# Side-chain swaps in a nanobody modelled against a Haloechinothrix amidase

The nanobody covered a mostly helical surface of an amidase from Haloechinothrix, where a strip of nonpolar side chains lay beside arginines and glutamates. All complexes were modelled, and all binding outcomes were predicted from them, not measured.

Target sequence: MSTLSELTCLVLGRPGPHASEEQLAGYFEKVATVHNRLAKEARTVTERETELALAGRIRDRAARLSASAMPVVASH

Starting nanobody (VHH): QVQLQESGGGVVGPGGSLRLACAFSGRLDDYLIVAWFRQTPGEERDFVAAIKIRSNRTSYGDFVEGRFTITRDNAKNTVNLQMNFLKPEDTADYYCAAIKKDGDGGLLVYWGQGTQVTVSS

The predicted pose of the binder on its target:
């Protein structure tokens, strides 16, 4: 299974609307990881930078979801 | 509103060929990936082929064994699946799917309605 086919299957099998924030965060981490692998396989600088940028944005979304899923102690 | 629609399915004998098309109402360059999946009754959708729109890099399911080719056609704003040397086991509903960036670090997924391919003697 190629990295492209893995990404395609992963995105098309995304968690449903009832998925927890923790499940969504885990999903987005997997997607970002696959984009990082696509960057390693890239044949041009532009393609590599595009994949790294996508991976970064997706991982940031995962981090925001993980922060929301954890108990947050209010500042004093 | 319909974002993509499949066409080109039909009935063909073993060893025959068919050409499927996935037509888009919006610009093809707005998409990241376009893919074909297939499904037989009672089974999950099976990966057939994908194309990364900007790079034209492609990938195929193992069962394709070099018999199918996915291409983009900018003039017709379509993604096509050329299927050669068809076998009875290729009989299925064929679905086009597309993946688009949503502008907030997420992804949008669109599916077509499907087109039936039947390979029979």
């Amino acid at each position: 299974m190629s990295t492209l086919s893995e990404l395609t299957c992963l995105v098309l099998g995304r968690p449903g609307p009832h998925a927890s924030e923790e499940q969504l965060a885990g999903y987005f981490e997997k997607v970002a990881t696959v984009h990082n692998r696509l960057a390693k396989e890239a044949r041009t600088v532009t393609e590599r930078e595009t994949e790294l940028a996508l991976a970064g944005r997706i991982r940031d979304r995962a981090a925001r979801l993980s922060a929301s899923a954890m108990p947050v102690v209010a500042s004093h | 509103q319909v974002q993509l629609q499949e066409s080109g399915g039909g009935v063909v004998g073993p060893g025959g060929s068919l050409r499927l098309a996935c037509a888009f109402s919006g610009r093809l360059d707005d998409y990241l990936i376009v893919a074909w999946f297939r499904q037989t009754p009672g089974e999950e959708r099976d990966f057939v082929a994908a194309i990364k729109i900007r790079s034209n890099r492609t990938s195929y399911g193992d069962f394709v064994e070099g018999r199918f080719t996915i291409t983009r056609d900018n003039a017709k704003n379509t993604v096509n699946l050329q299927m050669n040397f068809l076998k009875p086991e290729d009989t299925a509903d064929y679905y086009c799917a597309a993946i688009k960036k949503d502008g907030d670090g997420g992804l949008l997924v669109y599916w077509g309605q499907g087109t039936q391919v039947t390979v029979s003697s």

Numbering ran sequentially along each chain, not by an antibody scheme. Every swap was made in the binder, and each variant was compared with the template, the best design up to that point.

## CDR contacts along the target's first helix

I33T/G105R changed Ile33 in CDR1, which rested on target Leu4, Leu7 and Thr8, and Gly105 in CDR3, which grazed target Arg57, Ile58 and Arg61. The variant was thought to leave the binder less able to bind. It gave no reliable pose. Lost nonpolar surface or a positive charge beside arginines could each have been responsible.

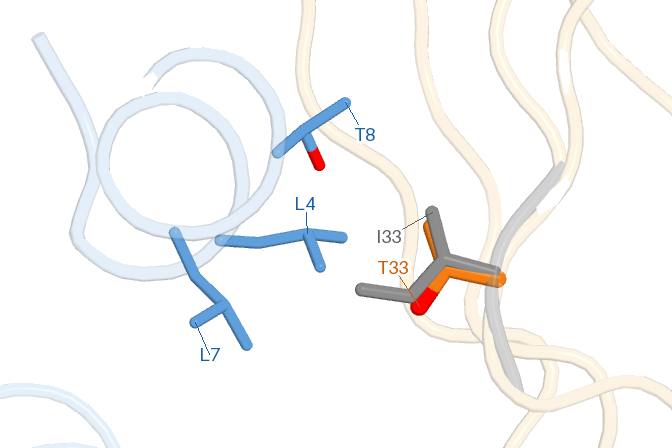
I33T overlaid on the template's pose near target Leu4, Leu7 and Thr8, with the old side chain gray, the new one orange and target residues blue. Only one of the repeated predictions is pictured each time, with dashes for its possible hydrogen bonds; a bond that most other predictions lack is treated as absent in the text.

K52I/S59N altered CDR2, where Lys52 formed a salt bridge with target Glu51, Ser59 hydrogen-bonded to target Ser2, and both touched target Leu4. Predicted binding was lower. The complex could not be modelled confidently. Isoleucine cannot form a salt bridge, but its effect was not separable from the asparagine's.

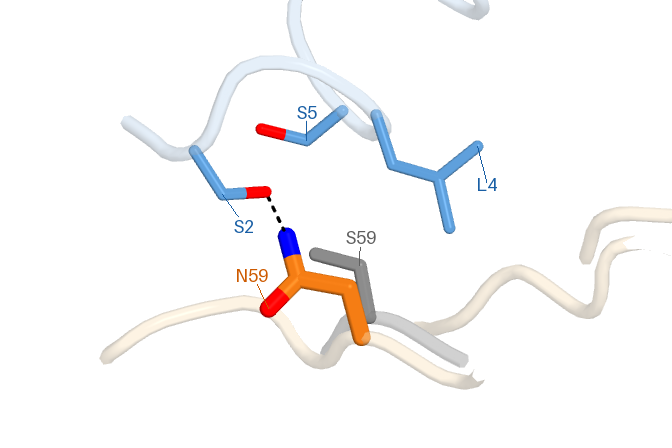
S59N beside target Ser2, Leu4 and Ser5.

I33T/L107I paired the same threonine with a swap at CDR3 Leu107, which touched target Val11 and made a backbone hydrogen bond to target Arg14. Modelled binding was tentatively reduced. Again no dependable pose emerged. The shared I33T became a suspect, although it was never tested alone.

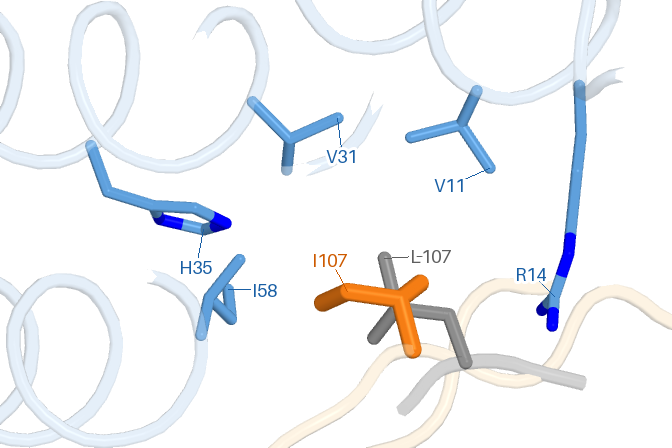
L107I among target Val11, Arg14, Val31, His35 and Ile58.

S55A removed a CDR2 hydroxyl from a residue that only brushed target Glu47. Predicted affinity came out about even, and the template was retained. Ala55 settled against Glu47, and binder Val109 reached target Arg14. The hydroxyl apparently contributed little.

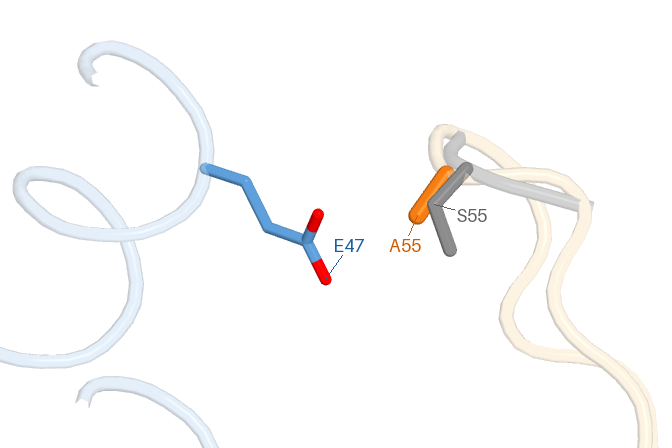
S55A next to target Glu47.

## CDR3 between the nonpolar strip and the arginines

V109M lengthened a CDR3 side chain that lay on target Leu12. The variant was predicted to be better able to bind and became the template. Met109 covered both Val11 and Leu12 of the target, although binder Phe37 lost contact with target Cys9. The longer, flexible chain probably spanned the strip more fully.

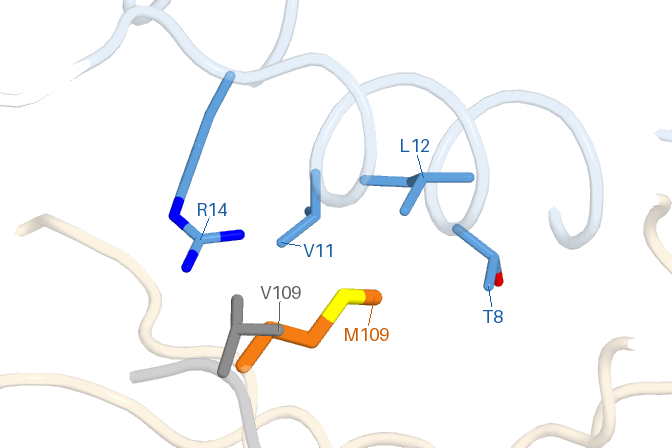
V109M with target Thr8, Val11, Leu12 and Arg14.

G105L added bulk at the glycine skirting target Arg57, Ile58 and Arg61. Computed binding was lower. Leu105 leaned on target Arg57, but binder Asp102 lost its salt bridge to target Arg61, and binder Lys101 sat near the like charge of target Arg57. A side chain here may have displaced the loop.

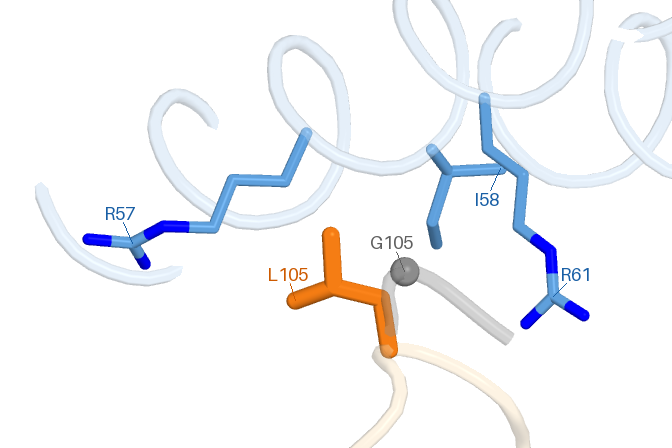
G105L near target Arg57, Ile58 and Arg61.

I99L moved the branch point of a CDR3 side chain seated on target Thr8 and Val11. Binding was tentatively reduced in the model. Leu99 touched the same residues, so the contacts did not explain the decline.

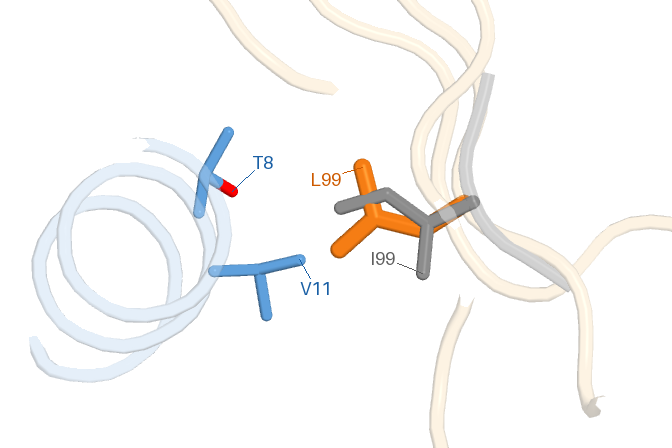
I99L against target Thr8 and Val11.

D102V replaced the CDR3 aspartate paired with target Arg61. Its predicted affinity came out behind the template's. Val102 made no stable contact, and binder Lys101 again lay near target Arg57. In this template, losing the charge pair probably carried a cost.

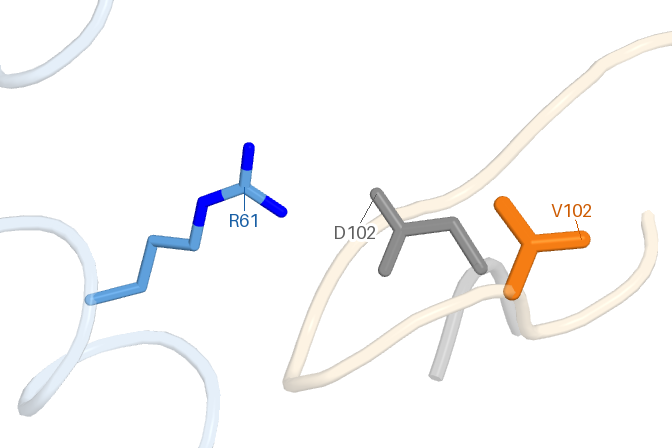
D102V near target Arg61.

D102R reversed the charge of that same partner of target Arg61. The variant was predicted to be far less able to bind. No credible pose was obtained. Repulsion between arginines could explain why it fared worse than neutral valine.

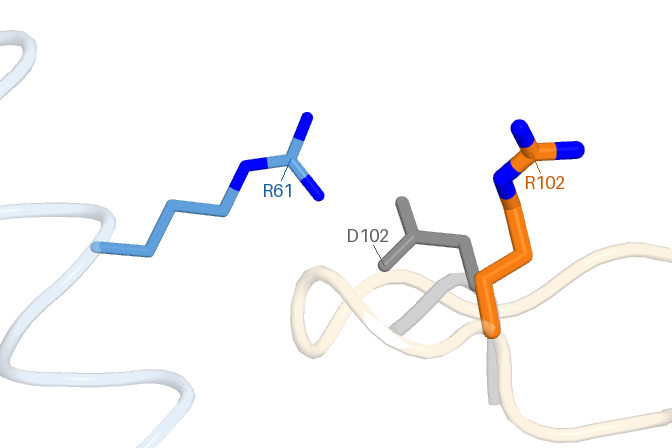
D102R near target Arg61.

G103R/L107Y changed Gly103, whose backbone hydrogen-bonded to target Arg57, and Leu107, which lay on target Val11. Expected binding was lower. Tyr107 touched target Val11, Val31 and Ile58 and hydrogen-bonded to target His35, while binder Phe37 regained target Cys9. However, Arg103 found no lasting partner, and the bridge from binder Asp102 to target Arg61 disappeared. These losses may have outweighed the added packing, though neither swap was isolated.

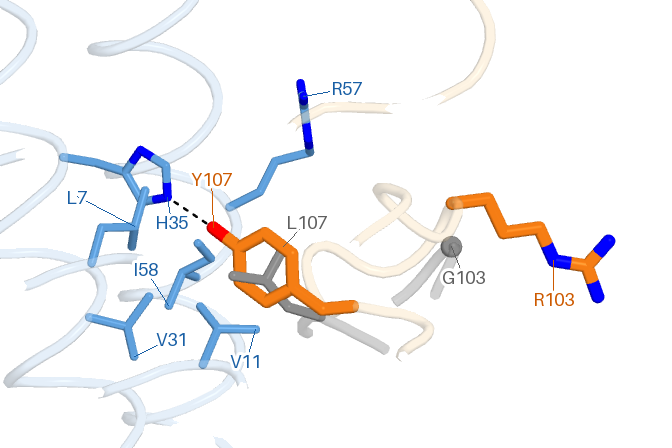
G103R/L107Y among target Leu7, Val11, Val31, His35, Arg57 and Ile58.

## The acidic patch and the Arg14 edge of the target

K52Y/I99V changed Lys52, which contacted target Leu4 and Glu51, and Ile99, which sat on target Thr8 and Val11. Modelled binding was sharply reduced. No pose could be trusted. Removing the lysine's charge, shrinking the isoleucine, or both may have been responsible.

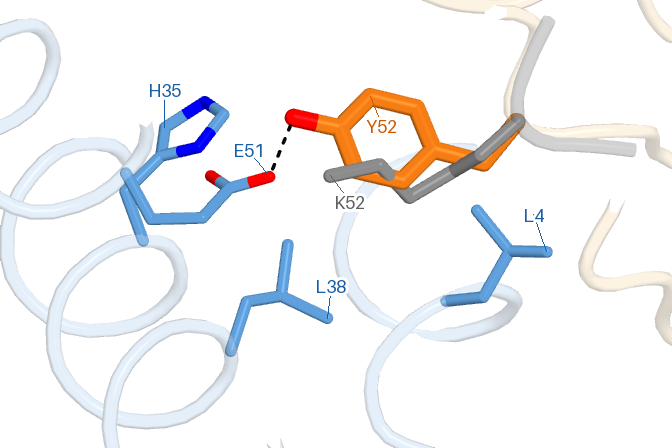
K52Y near target Leu4, His35, Leu38 and Glu51.

S59A/G106D replaced Ser59, which touched target Leu4 and hydrogen-bonded to target Ser2, and CDR3 Gly106, which grazed target Phe28 and Arg61. Predicted affinity came out far ahead, and both swaps entered the template. Ala59 fitted against target Leu4 and Ser5, while Asp106 formed a salt bridge with target Arg14 and rested on Phe28. Binder Lys101 left target Leu54. The new charge pair was a plausible cause, but this variant could not apportion the gain.

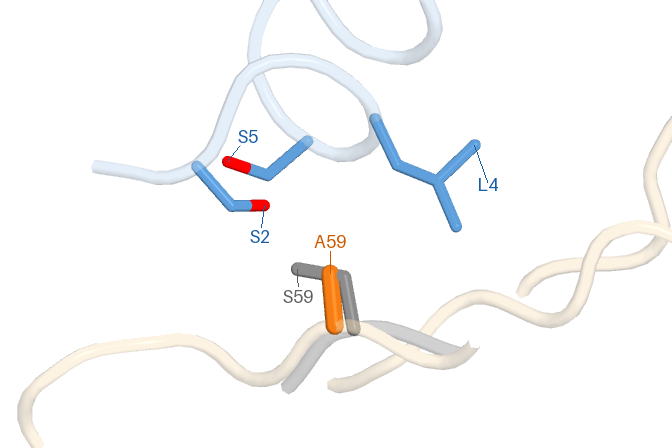
S59A beside target Ser2, Leu4 and Ser5.

L32Y enlarged a CDR1 residue that had no consistent target contact. The variant was predicted to be better able to bind and was carried forward. Tyr32 lay against target Leu7, His35, Glu51 and Leu54 and hydrogen-bonded to His35 and Glu51. A ring tipped with a hydroxyl probably suited this partly nonpolar, partly polar site.

Nearby, binder Lys52 gained a salt bridge to target Glu47, binder Ser55 touched that glutamate, and binder Lys101 returned to target Leu54. Binder Ile33 lost target Leu7, and binder Asp104 stopped packing on target Arg61.

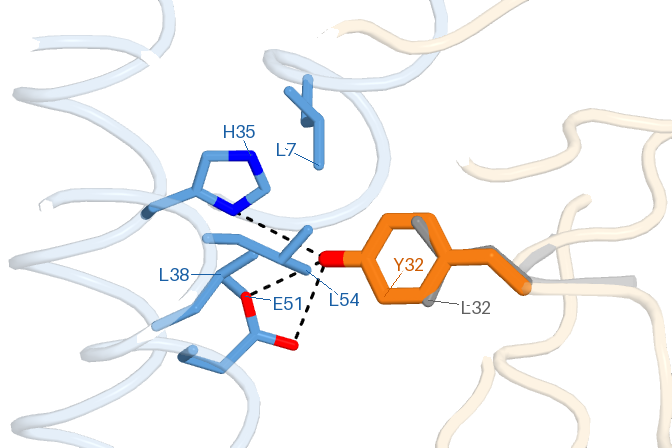
L32Y among target Leu7, His35, Leu38, Glu51 and Leu54.

## The CDR3 loop and CDR1 margins

L28I/D102Y changed Leu28 in CDR1, which had no regular target partner, and Asp102, still paired with target Arg61. Predicted binding was steady, so the template stood. Neither new residue held a contact, and binder Asp104 lost its salt bridge to target Arg64. Binder Ile33, Asp104 and Leu108 gained packing on target Leu7, Arg61 and Arg14, respectively, which may have compensated. The Asp102 bridge thus appeared dispensable in this setting.

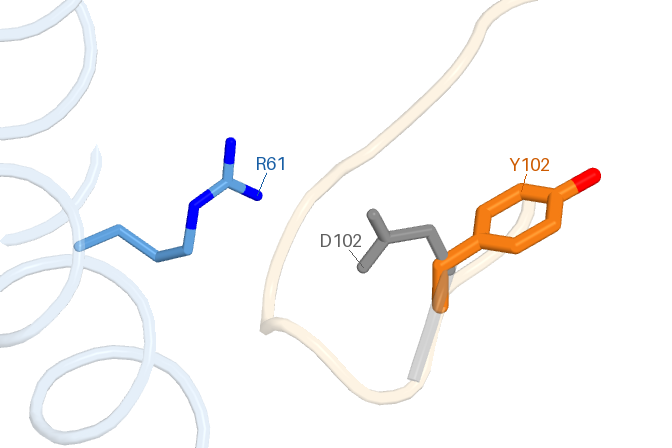
D102Y near target Arg61.

D106S removed the carboxylate from the residue that paired with target Arg14 and touched target Phe28. Computed binding was tentatively reduced. Ser106 hydrogen-bonded to target Arg61 instead, and the bridge from binder Asp104 to target Arg64 was lost. This single swap suggested that Asp106 had contributed to the earlier double variant's gain.

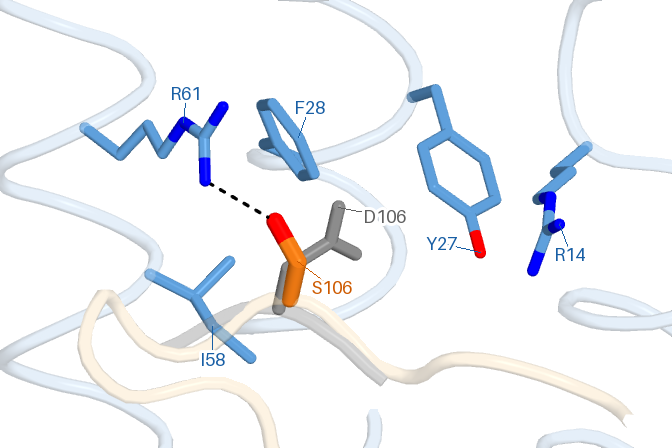
D106S among target Arg14, Tyr27, Phe28, Ile58 and Arg61.

A35S added a hydroxyl to a CDR1 residue at the fringe of target Thr8. Predicted affinity came out about even, and the swap was not adopted. Ser35 remained just as marginal, while binder Ile33 regained target Leu7. The position probably lay too far out for so small a change to matter.

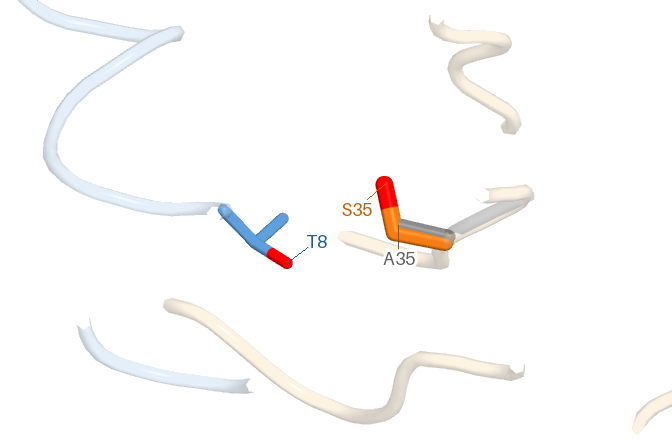
A35S near target Thr8.

G105T/M109I changed Gly105, which brushed target Arg57 and Ile58, and Met109, which covered target Val11 and Leu12. The variant was thought to be less able to bind. Thr105 touched target Arg57 and Arg61 and hydrogen-bonded to the latter, but Ile109 scarcely reached the strip.

Binder Tyr32 and Lys101 lost target Leu54, and binder Ser55 lost target Glu47. Gains included a salt bridge from binder Arg57 to target Glu41 and a backbone hydrogen bond from binder Asp104 to target Arg57. Either swap could have been costly, since earlier variants had favored glycine at 105 and methionine at 109.

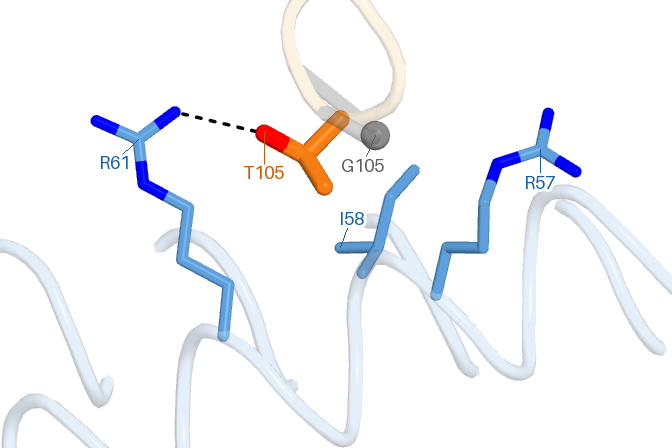
G105T near target Arg57, Ile58 and Arg61.

## The assembled interface

The best design carried L32Y/S59A/G106D/V109M. It had a confidently modelled interface and was predicted to bind far better than the starting nanobody.

Best design: QVQLQESGGGVVGPGGSLRLACAFSGRLDDYYIVAWFRQTPGEERDFVAAIKIRSNRTAYGDFVEGRFTITRDNAKNTVNLQMNFLKPEDTADYYCAAIKKDGDGDLLMYWGQGTQVTVSS

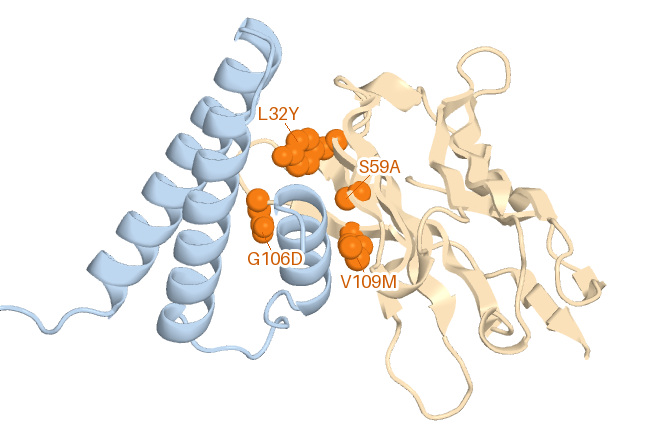
The whole complex, with the target pale blue, the binder pale orange and side chains that differ from the start as orange spheres.

The predictions favored nonpolar cover of the target's first helix, from Leu4 to Leu12. Binder Ile33, Ala50, Ala59, Ile99, Leu107 and Met109 supplied it, together with framework Phe37, Phe47 and Trp111. Methionine was preferred to valine at binder position 109, and isoleucine to leucine at 99. Position 32 favored a tyrosine able both to pack and to hydrogen-bond with target His35 and Glu51.

Around that strip, the models favored complementary charges. Binder Lys52 met target Glu47 and Glu51, while binder Asp106, Asp102 and Asp104 met target Arg14, Arg61 and Arg64, respectively. Asp106 was preferred to serine, whereas the need for Asp102 depended on context.

The predictions argued against positive charge facing the target's arginines, most clearly at binder position 102, and against bulk at binder Gly105. Replacing binder Ile33, Lys52 or Gly103 was also disfavored, although that evidence came only from paired swaps.